Shaping a nanobody against a bacterial sulfurtransferase

The target is a bacterial rhodanese-related sulfurtransferase, or possibly one domain of it: MDALQELQRWYRSQCDGDWEHGCGVEIGTLDNPGWRVSINLVDTDLAEQPFAEVQRLEHETDWIHCRVRDGKWEGHGGPFMLEEILRTFLAWAAQSQTV

The starting binder is a 126-residue nanobody: QVQLQESGGGLVMTGGSLRLSCAVSGRTFIIAIMAWFRQAPGKEREFVSGMRWGSGSTYSADSVKDRFTISRDKTKNTVYLQMNSLKPEDTAVYYCAALLPWDSDGMPTSSDYAYWGQGTQVTVSS

In silico complex, binder last:
Amino acid sequence: MDALQELQRWYRSQCDGDWEHGCGVEIGTLDNPGWRVSINLVDTDLAEQPFAEVQRLEHETDWIHCRVRDGKWEGHGGPFMLEEILRTFLAWAAQSQTV
Amino acid sequence: QVQLQESGGGLVMTGGSLRLSCAVSGRTFIIAIMAWFRQAPGKEREFVSGMRWGSGSTYSADSVKDRFTISRDKTKNTVYLQMNSLKPEDTAVYYCAALLPWDSDGMPTSSDYAYWGQGTQVTVSS
Repeated sequence: MDALQELQRWYRSQCDGDWEHGCGVEIGTLDNPGWRVSINLVDTDLAEQPFAEVQRLEHETDWIHCRVRDGKWEGHGGPFMLEEILRTFLAWAAQSQTV
Repeated sequence: QVQLQESGGGLVMTGGSLRLSCAVSGRTFIIAIMAWFRQAPGKEREFVSGMRWGSGSTYSADSVKDRFTISRDKTKNTVYLQMNSLKPEDTAVYYCAALLPWDSDGMPTSSDYAYWGQGTQVTVSS
């Protein structure tokens, strides 16, 4: 499935009339260059789900760093990494359905 | 994974000039901001000047913005702080520091900078 379609379905599944008013998903660019993704986890089904930090910093175009901090899932990466950031989140989000 | 080494400190007369250097090595492509901080005896470390690694945009604390200039030499992988019109109040240990993209949300403080040099002493005498 397309990562954007999966993200949209996850986003819709978390909408409850309140959560989505707090800027639930934010995607933007970095001056490095690169991408950042911030996903609000507070009051979602992921709020208490542990996330093992992901860090691969070997290449300037393909680097990635993902973590949970302060109630948010945060992904940052090089200019080619937006889809990989999103798939990292979505793979982790799907685990809540199997555990 | 980023190493920083300052140099260029020393003793200088009031009104003089000094240029500090910071050698940057390692995975420099993950740096969001390079900055200079300083710490005088008995005081907290304070922000002096910073530069976005990508665009080269700079910003400085109000107390120094017309006297100090941060710059970069991309071919030498070196960041500089040009300090002009020095005053005794500028006496401090000067540090270069690197902020990573995932630590740059909001208004970063010194505690958000992941990598630091050892510092170089600047002493301004009357």

Numbering runs sequentially along each chain, with no antibody scheme. The target site spans loops carrying L30, D31, N32, L57 through E60 and W63, and strands carrying Q55, H65, R67, R69 and H76. All structures and binding outcomes here are computed, not measured. Each round makes substitutions in the parent, the best nanobody so far.

Would F to V at position 29, I to V at 30 and G to R at 54 leave binding unaffected?

Prediction: No, binding drops sharply. In the parent's CDR1 loop, F29 and I30 both rest against the target's L57 and W63. The variant has no reliable pose. Smaller valines may cover that patch poorly, though the arginine could also be responsible.

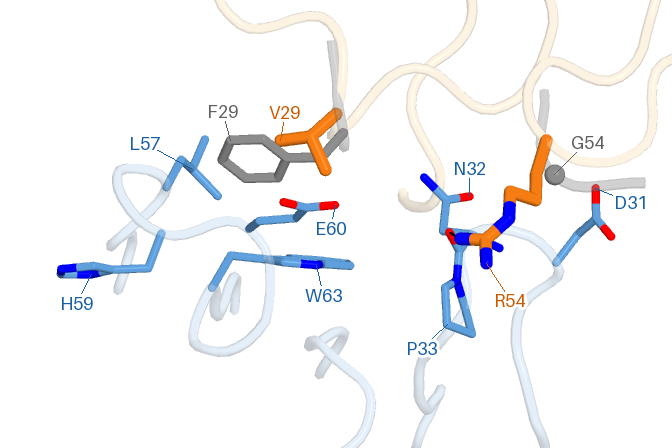
F to V at 29 and G to R at 54 near target D31, N32 and W63, with old side chains gray, new ones orange and target residues blue. These views use one predicted model apiece and draw its polar contacts as dashes; some don't hold up in repeat predictions, and the text doesn't count them.

Would F to W at position 29, I to Q at 31 and G to L at 54 make binding worse or better?

Prediction: Much worse, with no convincing placement. The parent's F29 and I31 make backbone hydrogen bonds to target N32, and G54 lies close by. Extra bulk may crowd this loop.

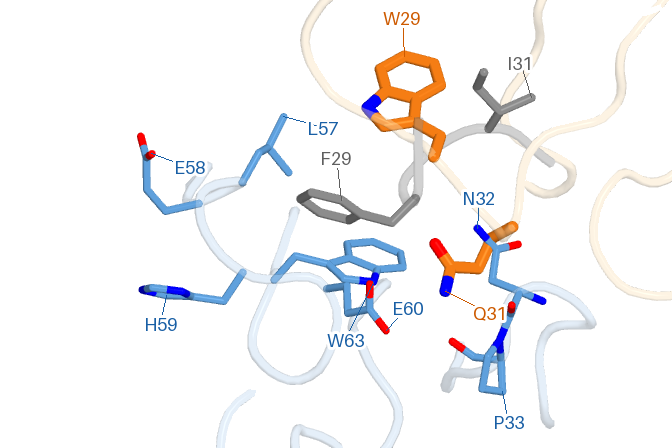
F to W at 29 and I to Q at 31, overlaid on the parent's pose near target N32 and W63.

Should I prioritize R to K at position 52 and S to D at 104?

Prediction: Yes, binding rises. In CDR2, K52 settles against target D31, which the arginine only grazed, and G54 gains a backbone hydrogen bond to it. Position 104 makes no lasting contact, but neighboring D105 loses a potentially repulsive approach to target E74. Either substitution could be helping, and both carry forward.

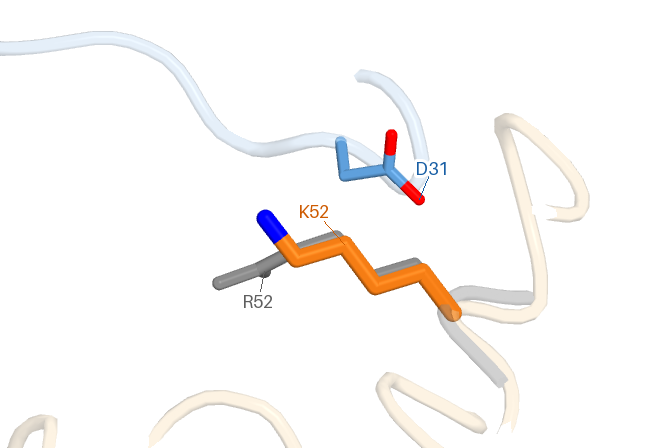
R to K at 52 beside target D31.

Does binding survive R to Y at position 27, F to Y at 29 and P to Y at 101?

Prediction: No, it weakens greatly. The parent's R27 forms a salt bridge with target E58, while F29 and P101 both touch target W63. Tyrosine cannot keep that salt bridge, but without a dependable pose the cause stays open.

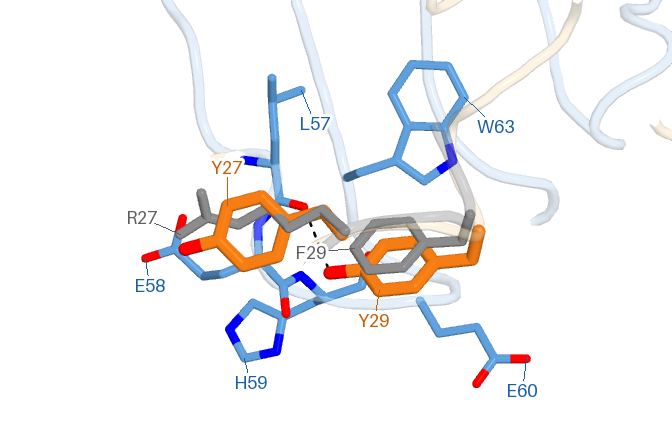
F to Y at 29 and R to Y at 27 near target L57, E58 and W63.

Is binding unaffected by R to Q at position 27, G to A at 54 and P to I at 101?

Prediction: No, it falls steeply, and no clear pose emerges. Glutamine removes the charge that paired with target E58. Replacing flexible glycine and rigid proline may also reshape the loops facing target D31, L30 and W63.

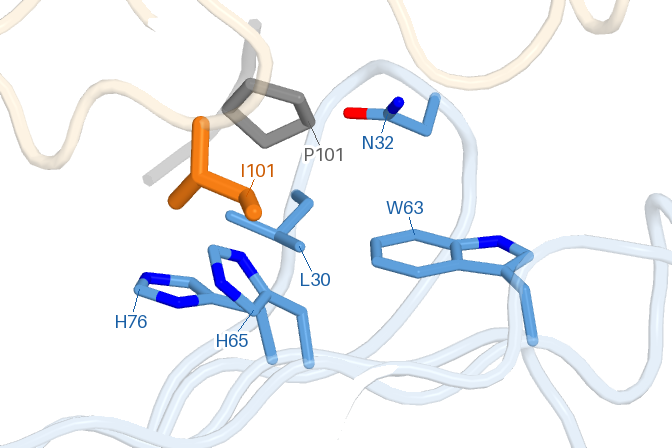
P to I at 101 near target L30 and W63.

Would R to T at position 27, F to Y at 29 and P to V at 101 help or hurt binding?

Prediction: They hurt badly. Short, neutral threonine may miss the target's L57 and E58, which R27 reaches, but the placement is too uncertain to single out one substitution.

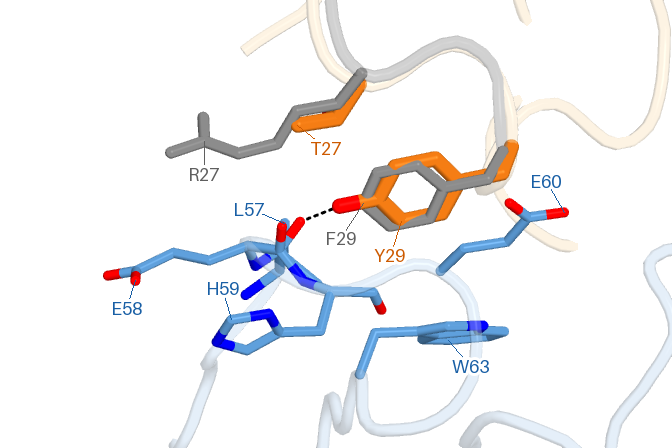
F to Y at 29 and R to T at 27 near target L57, E58 and W63.

Should I prioritize R to Y at position 27, P to Y at 101 and P to V at 108?

Prediction: Yes, binding rises. In CDR3, Y101 keeps proline's contacts with target L30 and W63, reaches H76, and hydrogen bonds to D31 and the N32 backbone. A ring tipped with a hydroxyl seems suited to this partly polar surface. The binder's Y27 still leans on target L57, without arginine's hydrogen bond or salt bridge, and V108 makes no lasting contact.

The binder also gives up the backbone hydrogen bonds of F29 and G54 and the packing of K52. Y101 plausibly outweighs these losses, though it is not tested alone. All three substitutions carry forward.

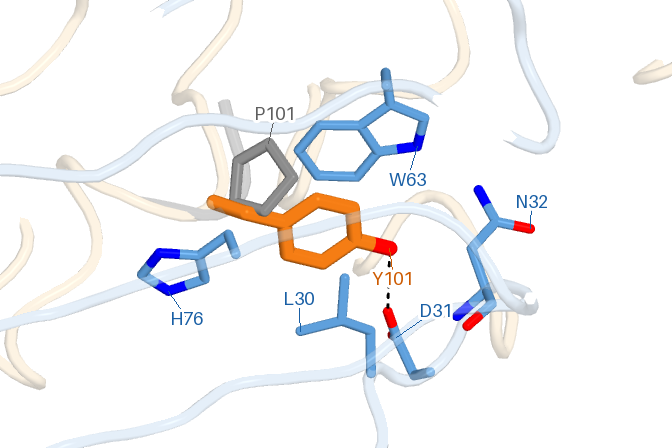
P to Y at 101 among target L30, D31, N32, W63 and H76.

Does binding stay intact with G to S at position 54, W to Y at 102 and D to P at 103?

Prediction: No, it weakens severely, leaving no trustworthy pose. The parent's W102 lies against target L57, W63, H65 and H76, and its D103 pairs with target R67 and R69. A smaller ring and a lost charge could undermine both sets of contacts.

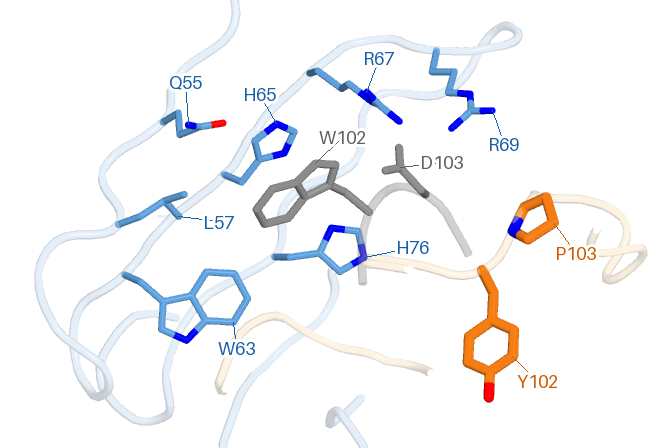
W to Y at 102 and D to P at 103, overlaid on the parent's pose near target W63, H65, R67 and R69.

Would Y to P at position 101 and T to W at 109 leave binding unchanged?

Prediction: No, binding drops. Proline retains only the contact with target L30, and position 109 stays off the interface. Backbone hydrogen bonds form from the binder's F29, I31 and G54, but apparently cannot replace what tyrosine supplied.

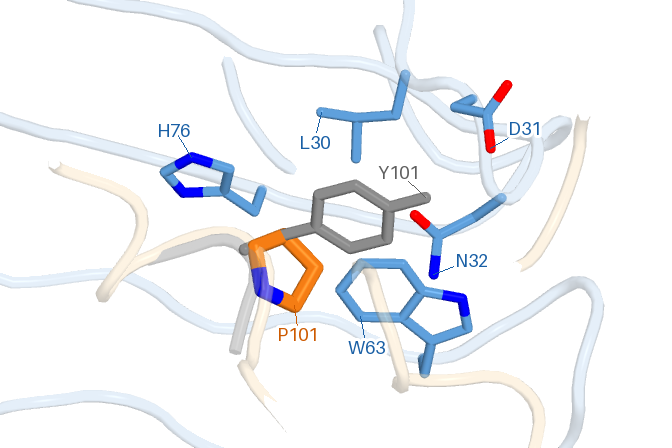
Y to P at 101 near target L30, D31 and W63.

Would F to Y at position 29, K to R at 52 and T to S at 109 make binding worse or better?

Prediction: Better. Y29 keeps its ring against target H59, E60 and W63 and adds hydrogen bonds to the backbone of L57, E58 and H59, presumably through its hydroxyl. The binder's R52 forms a salt bridge with target D31, which lysine had only brushed. Its Y27 now touches target E58, while S109 makes no lasting contact.

All three carry forward. Y29 appears in earlier losing variants and K52 in an earlier winner, so their value probably depends on the surrounding residues.

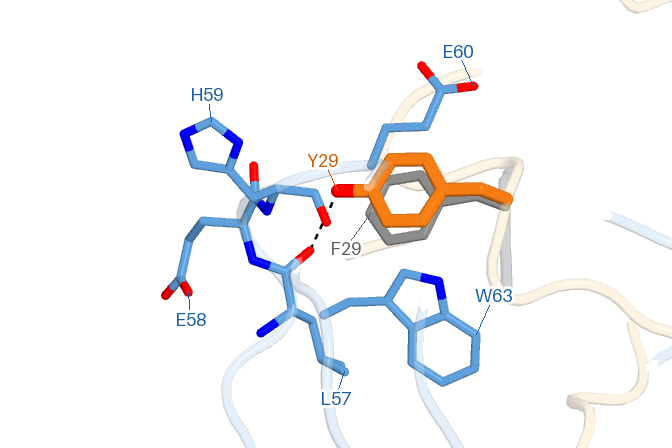
F to Y at 29 beside target L57 through E60 and W63.

Should I prioritize Y to G at position 27, R to N at 52 and W to Y at 102?

Prediction: No, binding falls sharply, with no credible pose. Each side chain shrinks, which may cost the packing on target L57 and E58, the salt bridge to D31 and tryptophan's hydrogen bond to H65.

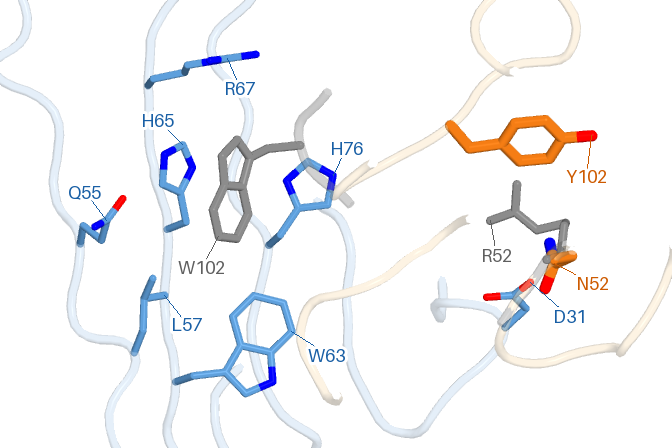
W to Y at 102 and R to N at 52, overlaid on the parent's pose near target D31, W63 and H65.

Does binding survive G to R at position 54, S to D at 55 and Y to W at 101?

Prediction: No, it weakens greatly. R54 gains contacts with target D31 and N32, and W101 packs broadly, so packing alone does not explain the loss. However, tyrosine's hydrogen bond to target D31 disappears, and the binder's D55 brings a like charge near that aspartate.

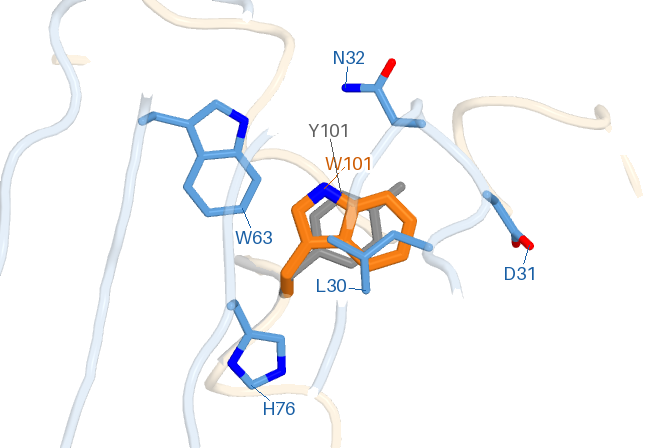
Y to W at 101 among target L30, D31, N32, W63 and H76.

Is binding unaffected by S to G at position 55 and Y to A at 101?

Prediction: No, it drops. Position 55 only skims target D31 either way. Alanine hardly reaches target L30, W63 and H76 and loses the hydrogen bond to D31, making it the likelier cause. New backbone bonds from the binder's Y29 and I31 to target N32 do not appear to compensate.

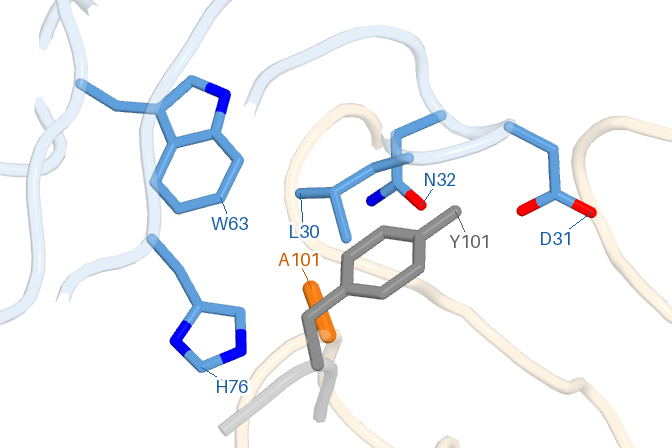
Y to A at 101 near target L30, D31, W63 and H76.

Would Y to N at position 27, S to Y at 55 and D to N at 103 help or hurt binding?

Prediction: They hurt badly, and the pose is unresolved. Position 27 loses the ring that covered target L57 and E58, and 55 gains bulk near target D31. Asparagine at 103 resembles aspartate in shape but lacks the charge to pair with target R67 and R69.

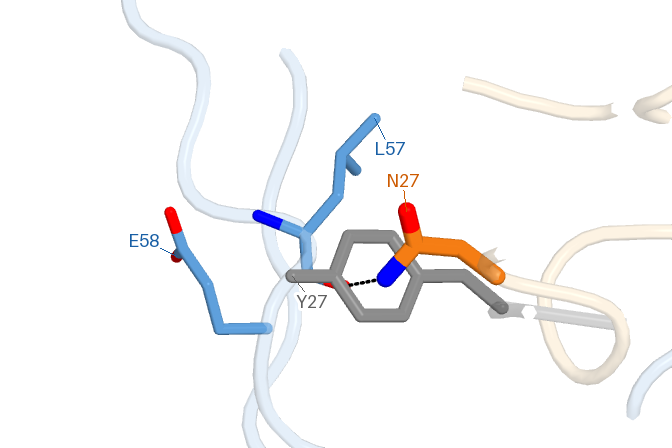
Y to N at 27 beside target L57 and E58.

Should I prioritize Y to F at position 29, G to N at 54 and D to Y at 103?

Prediction: No, binding falls steeply, without a reliable placement. The variant lacks both the hydroxyl facing the target's L57 to H59 backbone and the charge facing its R67 and R69. Either could matter, as could replacing glycine.

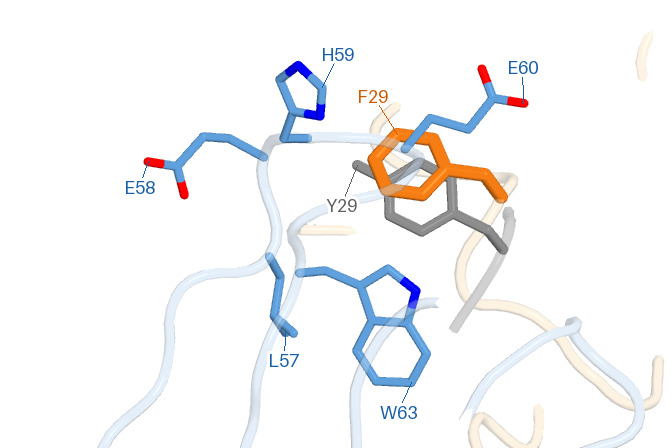
Y to F at 29 beside target L57 through E60 and W63.

Does binding stay intact with Y to T at position 29, R to N at 52 and G to N at 54?

Prediction: No, it weakens severely, and no clear pose remains. Threonine is probably too short to stand in for the ring against target H59, E60 and W63, and asparagine cannot form a salt bridge with target D31.

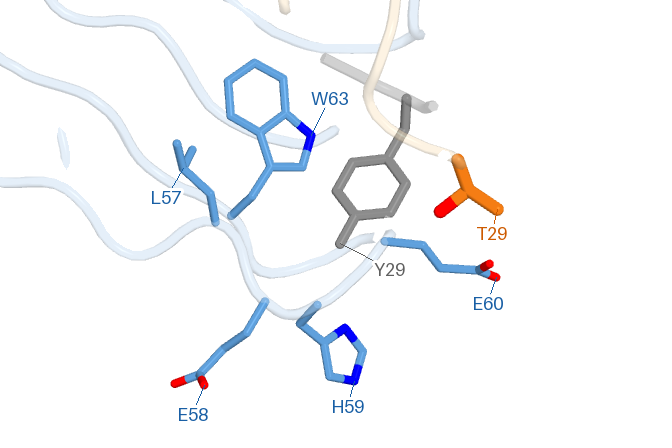
Y to T at 29 near target H59, E60 and W63.

Would Y to R at position 27, Y to F at 29 and R to K at 52 leave binding unaffected?

Prediction: No, binding drops sharply. F29 still packs but loses tyrosine's hydrogen bonds to the target backbone, and K52 loses the salt bridge to target D31. R27 bonds to the target's L57 backbone without recovering its old pairing with E58. Hydrogen bonds gained elsewhere seem insufficient.

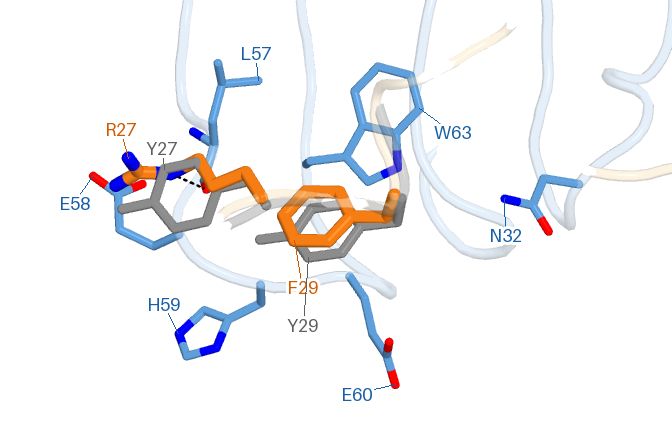
Y to F at 29 and Y to R at 27 near target N32, L57, E58 and W63.

The best design comes from round ten and is predicted to bind far better than the start: QVQLQESGGGLVMTGGSLRLSCAVSGYTYIIAIMAWFRQAPGKEREFVSGMRWGSGSTYSADSVKDRFTISRDKTKNTVYLQMNSLKPEDTAVYYCAALLYWDDDGMVSSSDYAYWGQGTQVTVSS

It carries R to Y at position 27, F to Y at 29, P to Y at 101, S to D at 104, P to V at 108 and T to S at 109. Position 52 is arginine again, and the modelled interface is a confident one.

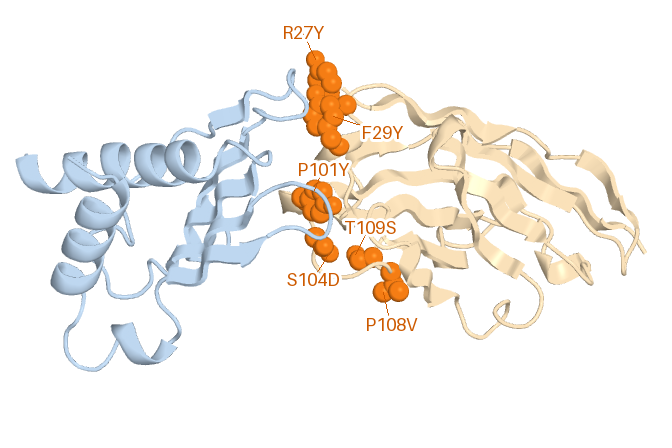
The final complex, with the target pale blue, the binder pale orange and side chains that differ from the start as orange spheres.

The predictions favor a binder that surrounds the target's L57 and W63 with aromatic and hydrophobic side chains: Y27, Y29, I30, Y101 and W102. At 29 and 101, tyrosine offers hydrogen bonds as well as packing. Complementary charges complete the interface, with binder R52 meeting target D31 and binder D103 meeting target R67 and R69. The substitutions at 104, 108 and 109 make no steady contact and may be passengers.

The predictions disfavor shrinking those rings, trading Y101 for tryptophan or removing the charge at 103. Every variant that replaces the binder's G54 also fares far worse, so glycine is the safer choice there. Because substitutions always arrive in groups, these preferences are inferences, best supported in combination.